# A minibinder against a bacterial acyl dehydratase

The starting design is a helical minibinder of 92 residues that meets a bacterial acyl dehydratase through helices 2 and 4.

Target: MSGLYLEDLTVGRRFVSAEHQLDVEQIKAFAGRFDPQPFHLDEAAAAASLFGGLAASGWHTAAITMRLLVEGGLPLAGGIVGAGGEIAWPQPTRPDDVLTVETEVLEVRPSRSRPERGLVTVRIVTRNQRGEELQVATMKAVALRRPPD

Starting design: SEIEEILRELSRAVKEGKSDEEIAKLGFRLIELVKSKGLSLAQLQAIHKALEALARETGNKVVKHLAIRVQYYVQAAAEAQASGSSSSSSSR

Backbone model:
Amino acid sequence: MSGLYLEDLTVGRRFVSAEHQLDVEQIKAFAGRFDPQPFHLDEAAAAASLFGGLAASGWHTAAITMRLLVEGGLPLAGGIVGAGGEIAWPQPTRPDDVLTVETEVLEVRPSRSRPERGLVTVRIVTRNQRGEELQVATMKAVALRRPPD
Amino acid sequence: SEIEEILRELSRAVKEGKSDEEIAKLGFRLIELVKSKGLSLAQLQAIHKALEALARETGNKVVKHLAIRVQYYVQAAAEAQASGSSSSSSSR
């Protein structure tokens, strides 16, 4: 993974990820471990729920998003070390969605007390193959300055 | 080429008012060809530009997103090209 340093990050710079193909088996496996609500596990229960059909846990969408960020959607040198953020789920994530992440740099703040790093604020949008927004997030992450020669 | 034919089918489908699902299926076919064909950076940039133009002309959100999906392959090809010819920051 070629990594970007603080100096490479400018406001408005955008990144896109590879894709993740979701399916029912993945949805139920994640939910069984981490979010075992009936509407993430059982089609009949889901059809009767507010979701109106099987949906992935929002936390599953977040986990897939994080994998896609690591794999190219936010290619920071030193990895993605988060310092806080916000997540919204505007629409349910469904079986057979193909997820792609787009990231936009919103702010770059060099540290005044730690000359080797700063914070980058990014907007992170996860969409399916129809362009529907499944997750919208803002995250602050540590970005390293390029090492001296 | 197969890619030119899919781009024409996509333009026709959008202008004929086909559903988001039908347009997404054509998008899937395009992405599969992009993945399999070993396209040059210039070819990928041309596809991306065509998709952006269609999205701008029609306002279609599925095509706008398809352009973003193709942009991943443009980024990857540009990085591979830069890595293969990289000028040196400290011999890297």

Helix 2 touches the target's Q129–R130 loop. Helix 4 runs from that loop across the strand residues E102 and V16 to the S17–E19 loop. All structures and binding effects here are computed, not measured.

## V62Y, H65T, I68L

Binder V62 touches target R130, and I68 touches V16 and E102. H65 lies against target R127, Q129 and G131 and hydrogen-bonds to the N128 backbone. The mutant is predicted to bind far more weakly, with no reliable placement. Threonine may be too short to replace histidine, or tyrosine too bulky for position 62.

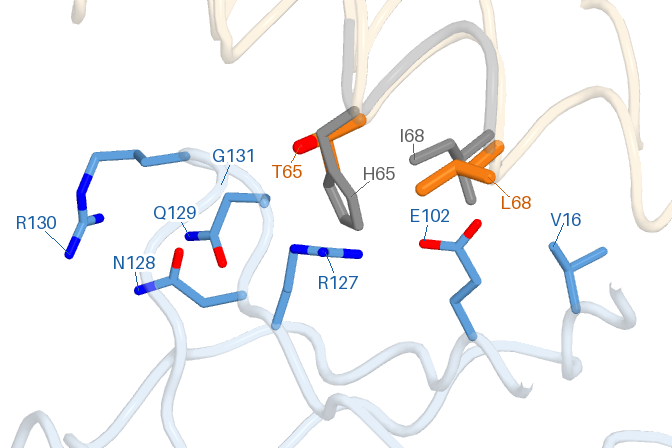
H65T and I68L near target V16, E102 and R127–G131, with old side chains gray, new ones orange and target residues blue. In every panel, a dashed line is a polar contact in that particular model; some don't hold up in repeat predictions, and the text doesn't count them.

## A24E, H65Q, E79Q

Binder A24 touches target Q129, H65 bonds to the N128 backbone, and E79 has no stable partner. Predicted binding is about unchanged, so the baseline stays. E24 adds a salt bridge to target R130. Q65 keeps histidine's packing but hydrogen-bonds to target T100 instead, while binder I68 loses V16. Gains and losses may cancel.

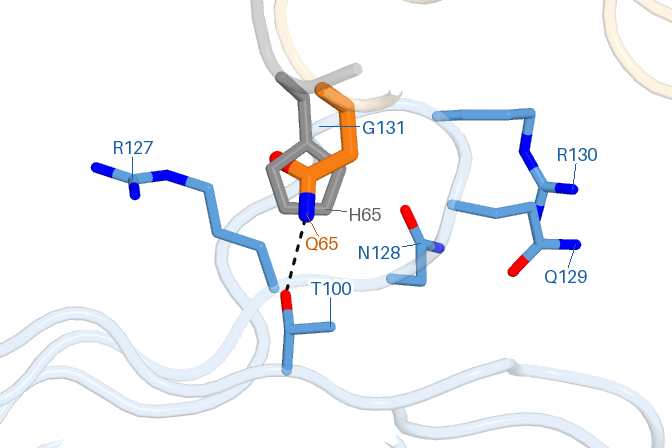
H65Q beside target T100 and R127–G131.

## E21L, Y72R

Binder E21 forms a salt bridge with target R130, and Y72 covers V16, S17 and A18. The swaps are computed to be highly unfavorable, leaving the binding mode uncertain. Leucine cannot pair with a charge, and flexible arginine may replace the ring poorly.

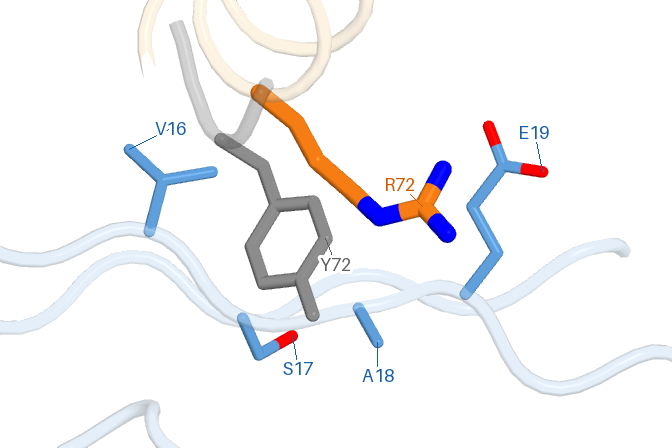
Y72R beside target V16–E19.

## E21T, I68K, Q71E

Binder E21 pairs with target R130, while I68 and Q71 both rest on V16. The modelled interaction gets much weaker, and no dependable pose emerges. Losing the salt bridge could be responsible, as could placing charges around a hydrophobic valine.

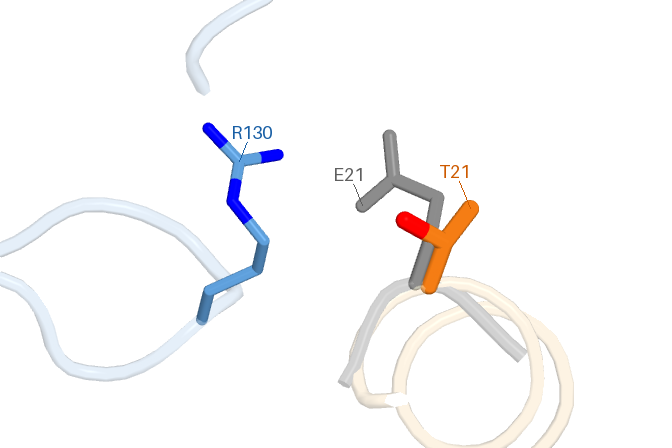
E21T near target R130, overlaid on the baseline pose.

## K61E, V62E, Q75E

Binder K61 grazes target R130 and E132, V62 touches R130, and Q75 hydrogen-bonds to the V16 backbone. These swaps are expected to hurt badly, and the mutant has no clear placement. Glutamate lacks glutamine's hydrogen-bond donor, and the added negative charge may repel nearby target acids.

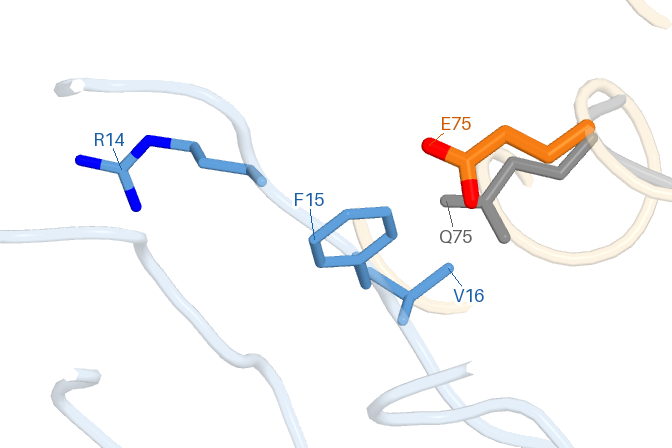
Q75E near target R14–V16, overlaid on the baseline pose.

## V62I, R69L

Binder V62 sits against target R130, and R69 makes a salt bridge with E19. Predicted binding is far weaker, with no trustworthy pose. Losing the bridge is a plausible cause, though even isoleucine's extra carbon might crowd position 62.

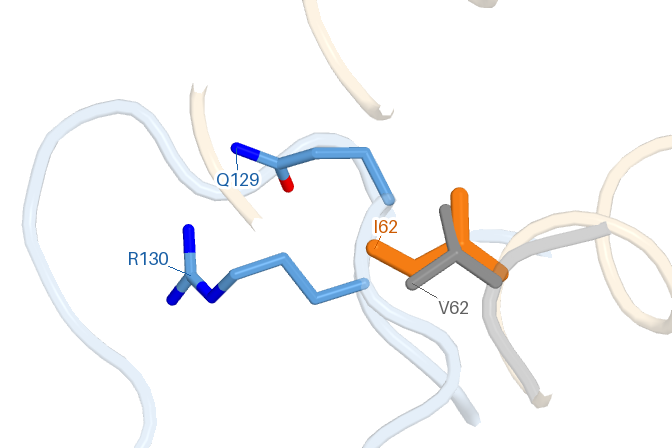
V62I near target Q129 and R130, overlaid on the baseline pose.

## D20N, V62A, R69K

Binder D20 and V62 both touch target R130, and R69 pairs with E19. The result is computed to be very unfavorable, and the docking is unresolved. Lysine keeps the charge but lacks arginine's reach and forked hydrogen bonding, while the other swaps remove charge and packing near target R130. Any of these could matter.

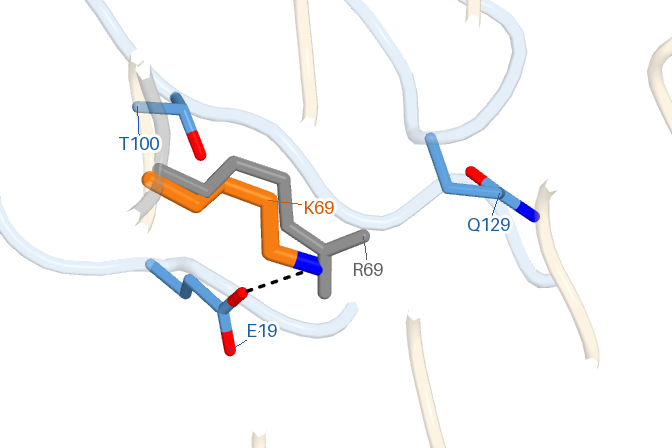
R69K near target E19, T100 and Q129.

## K61A, R69P, E79K

Binder K61 only brushes the target, R69 bridges to target E19, and E79 makes no lasting contact. The mutant is predicted to bind much more weakly and finds no convincing position. Proline removes the bridge and probably distorts helix 4.

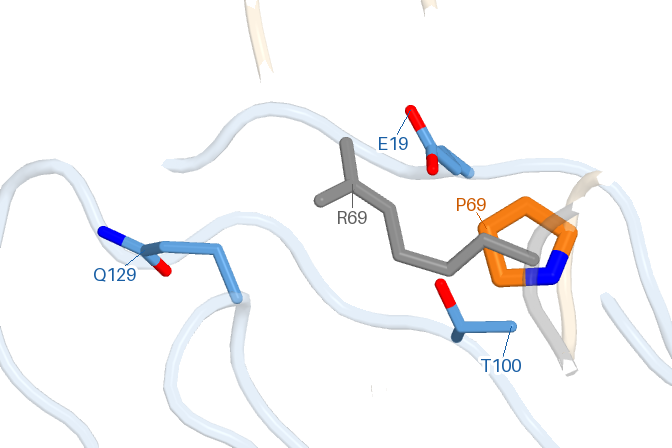
R69P near target E19, T100 and Q129, overlaid on the baseline pose.

## I68V, Y72H, S85R

Binder I68 touches target V16 and E102, Y72 lies over V16–A18, and S85 has no steady partner. The modelled interaction gets stronger, and this mutant becomes the baseline. V68 keeps isoleucine's contacts, and R85 gains none. H72 retains the ring's packing and adds hydrogen bonds to the target's V16–A18 backbone. Its ring nitrogens offer a likely explanation, although the swap is not tested alone.

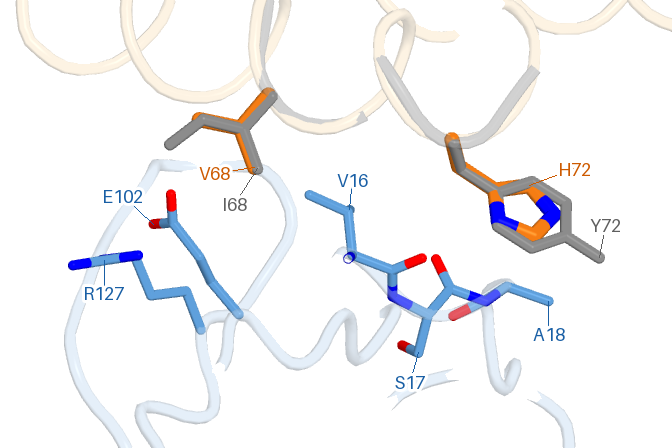
Y72H and I68V beside target V16–A18, E102 and R127.

## A24G, H72K

Binder A24 touches target Q129, and H72 both covers and bonds to V16–A18. The pair is expected to hurt greatly, and the pose becomes unreliable. Lysine probably cannot reproduce the ring's geometry, and glycine gives up a methyl contact and may loosen helix 2.

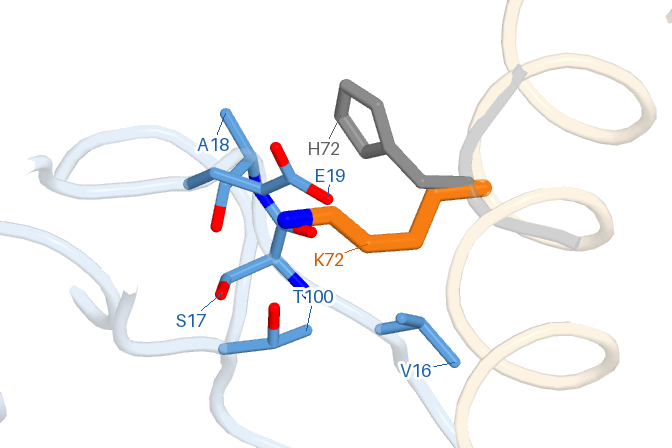
H72K near target V16–E19 and T100, overlaid on the baseline pose.

## F28L, V62L, H65L

In this baseline, binder F28 touches target V98 and Q129, V62 touches R130, and H65 bonds to the N128 backbone. Predicted binding weakens sharply, with no settled placement. Leucine at 65 has no side-chain hydrogen bond to offer this polar loop, though the other swaps may contribute.

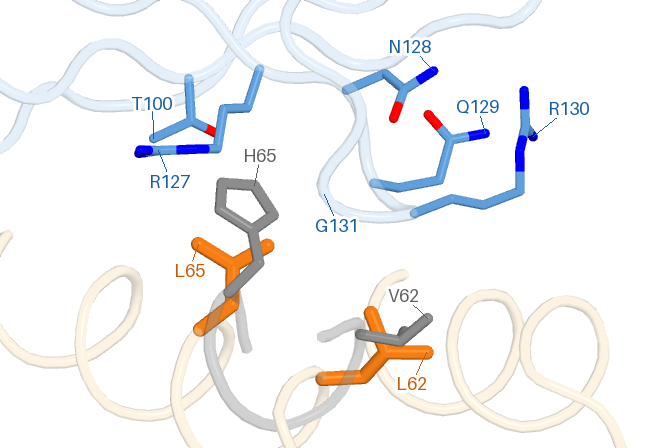
H65L and V62L near target T100 and R127–G131.

## Q81V, S89A

Neither binder Q81, in helix 4, nor S89, in the tail, contacts the target steadily. The modelled interaction stays about level, and the baseline is kept. The new residues make no steady contact either, which probably explains the indifference.

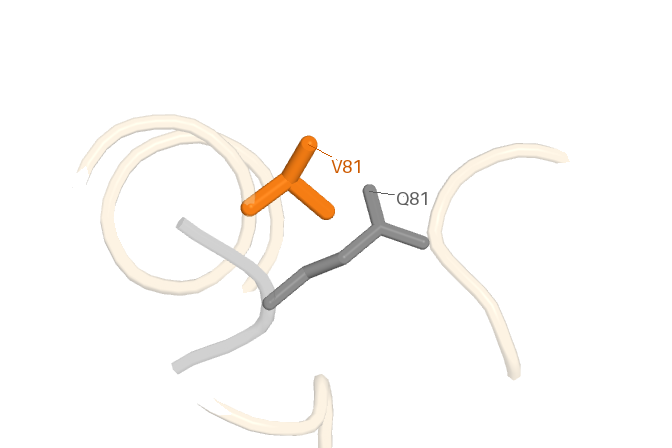
Q81V, with no target residue close enough to draw.

## D20I, V62Y, S83L

Binder D20 and V62 flank target R130, while S83 has no regular partner. The swaps are computed to be strongly unfavorable, leaving no credible pose. Larger, uncharged side chains may crowd the arginine and deprive it of a nearby acid.

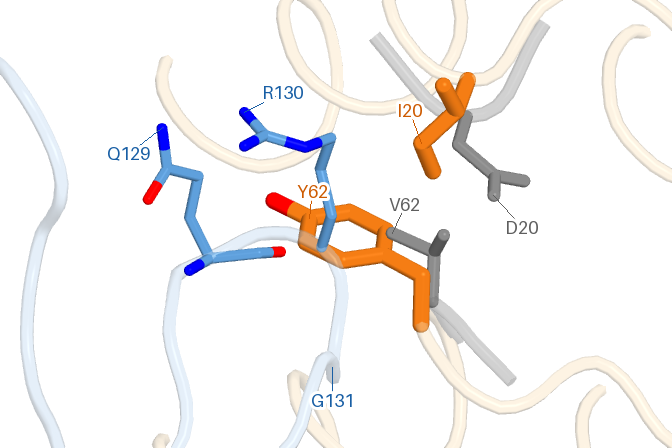
D20I and V62Y near target Q129–G131, overlaid on the baseline pose.

## F28G, E32A

Both positions are in binder helix 2, where F28 touches target V98 and Q129 and E32 has no stable target contact. This mutant is predicted to bind more tightly and becomes the baseline. Neither new residue holds a target contact, so the contacts do not explain the gain. Removing the ring might let the helices settle better, but E32A could also contribute.

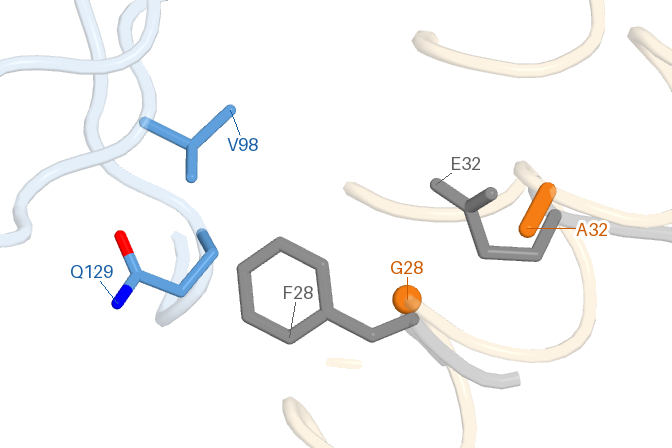
F28G and E32A with target V98 and Q129.

## E21V, H72F, Q75F

Binder E21 pairs with target R130, H72 bonds to the V16 and S17 backbone, and Q75 bonds to that of V16. The modelled interaction gets far weaker, and its geometry is uncertain. The hydrophobic replacements can make none of these polar links, which likely accounts for the loss.

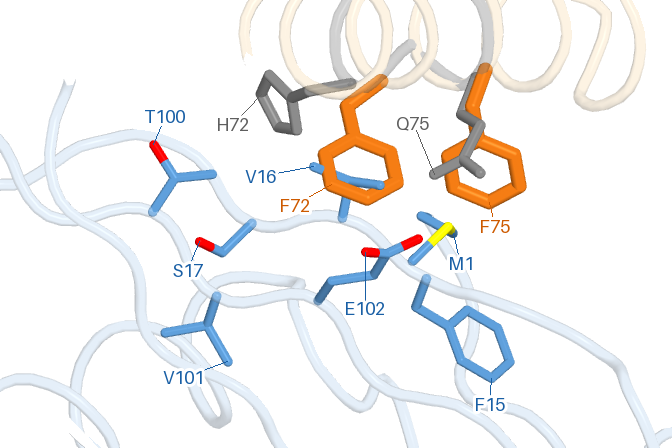
H72F and Q75F near target M1, F15–S17 and T100–E102, overlaid on the baseline pose.

## V62A, V68M

Binder V62 rests on target R130, and V68 on V16. The mutant is predicted to bind much more weakly. A62 now only skims R130, while M68 reaches target T100 and E102 as well as V16. The lost packing may outweigh these additions, or methionine may be too long for the space.

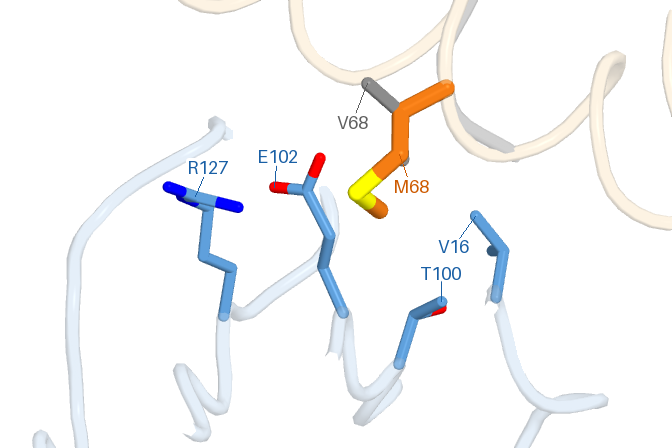
V68M beside target V16, T100, E102 and R127.

## H65F, S83E

Binder H65 lies along the target's R127–G131 stretch and bonds to the N128 backbone, while S83 has no steady contact. The swaps are expected to hurt, and the baseline stands. F65 touches target T100, R127 and G131 but loses Q129 and the hydrogen bond, and E83 grazes S2. Binder Y73 gains a bond to target E19, while H72 loses its bond to S17. A ring without polar atoms seems to fit this loop less well.

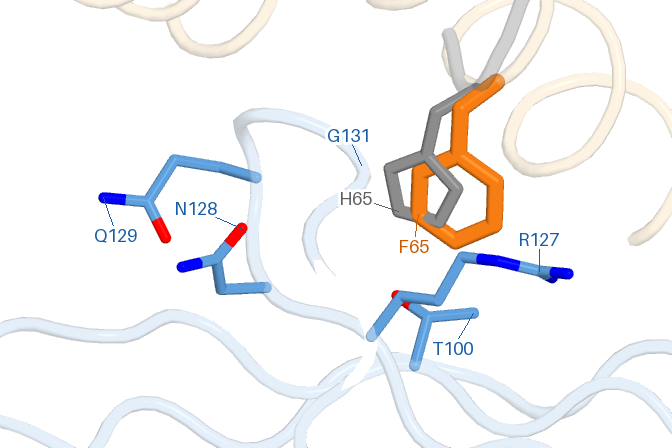
H65F beside target T100, R127–Q129 and G131.

## The final design and what the target wants

The best design carries F28G, E32A, I68V, Y72H and S85R. It is predicted to bind far more tightly than the start, with a confidently modelled interface.

Final design: SEIEEILRELSRAVKEGKSDEEIAKLGGRLIALVKSKGLSLAQLQAIHKALEALARETGNKVVKHLAVRVQHYVQAAAEAQASGRSSSSSSR

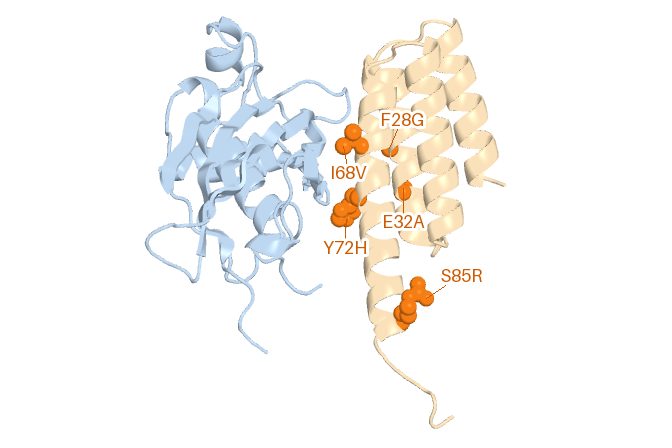
The final complex, with the target pale blue, the binder pale orange and side chains that differ from the start as orange spheres.

The predictions favor polar side chains that reach the target's backbone: binder H65 at N128, H72 at V16 and S17, and Q75 at V16. Glutamine also appears tolerable at 65. They favor salt bridges from binder E21 to target R130 and from R69 to E19, with D20 and A24 lining the Q129–R130 loop.

Compact valines suit the hydrophobic contacts, at binder 62 against target R130 and at 68 against V16, which Q71 also touches. Every mutant that changes V62 is predicted to bind far more weakly, though each carries other swaps too. Binder 28 needs no large side chain, and 81 and 89 appear permissive.

The predictions argue against hydrophobic replacements for the polar anchors, long basic residues at 72, extra charge around target V16 and proline within helix 4. Since all swaps come in groups, these single-position preferences remain inferences.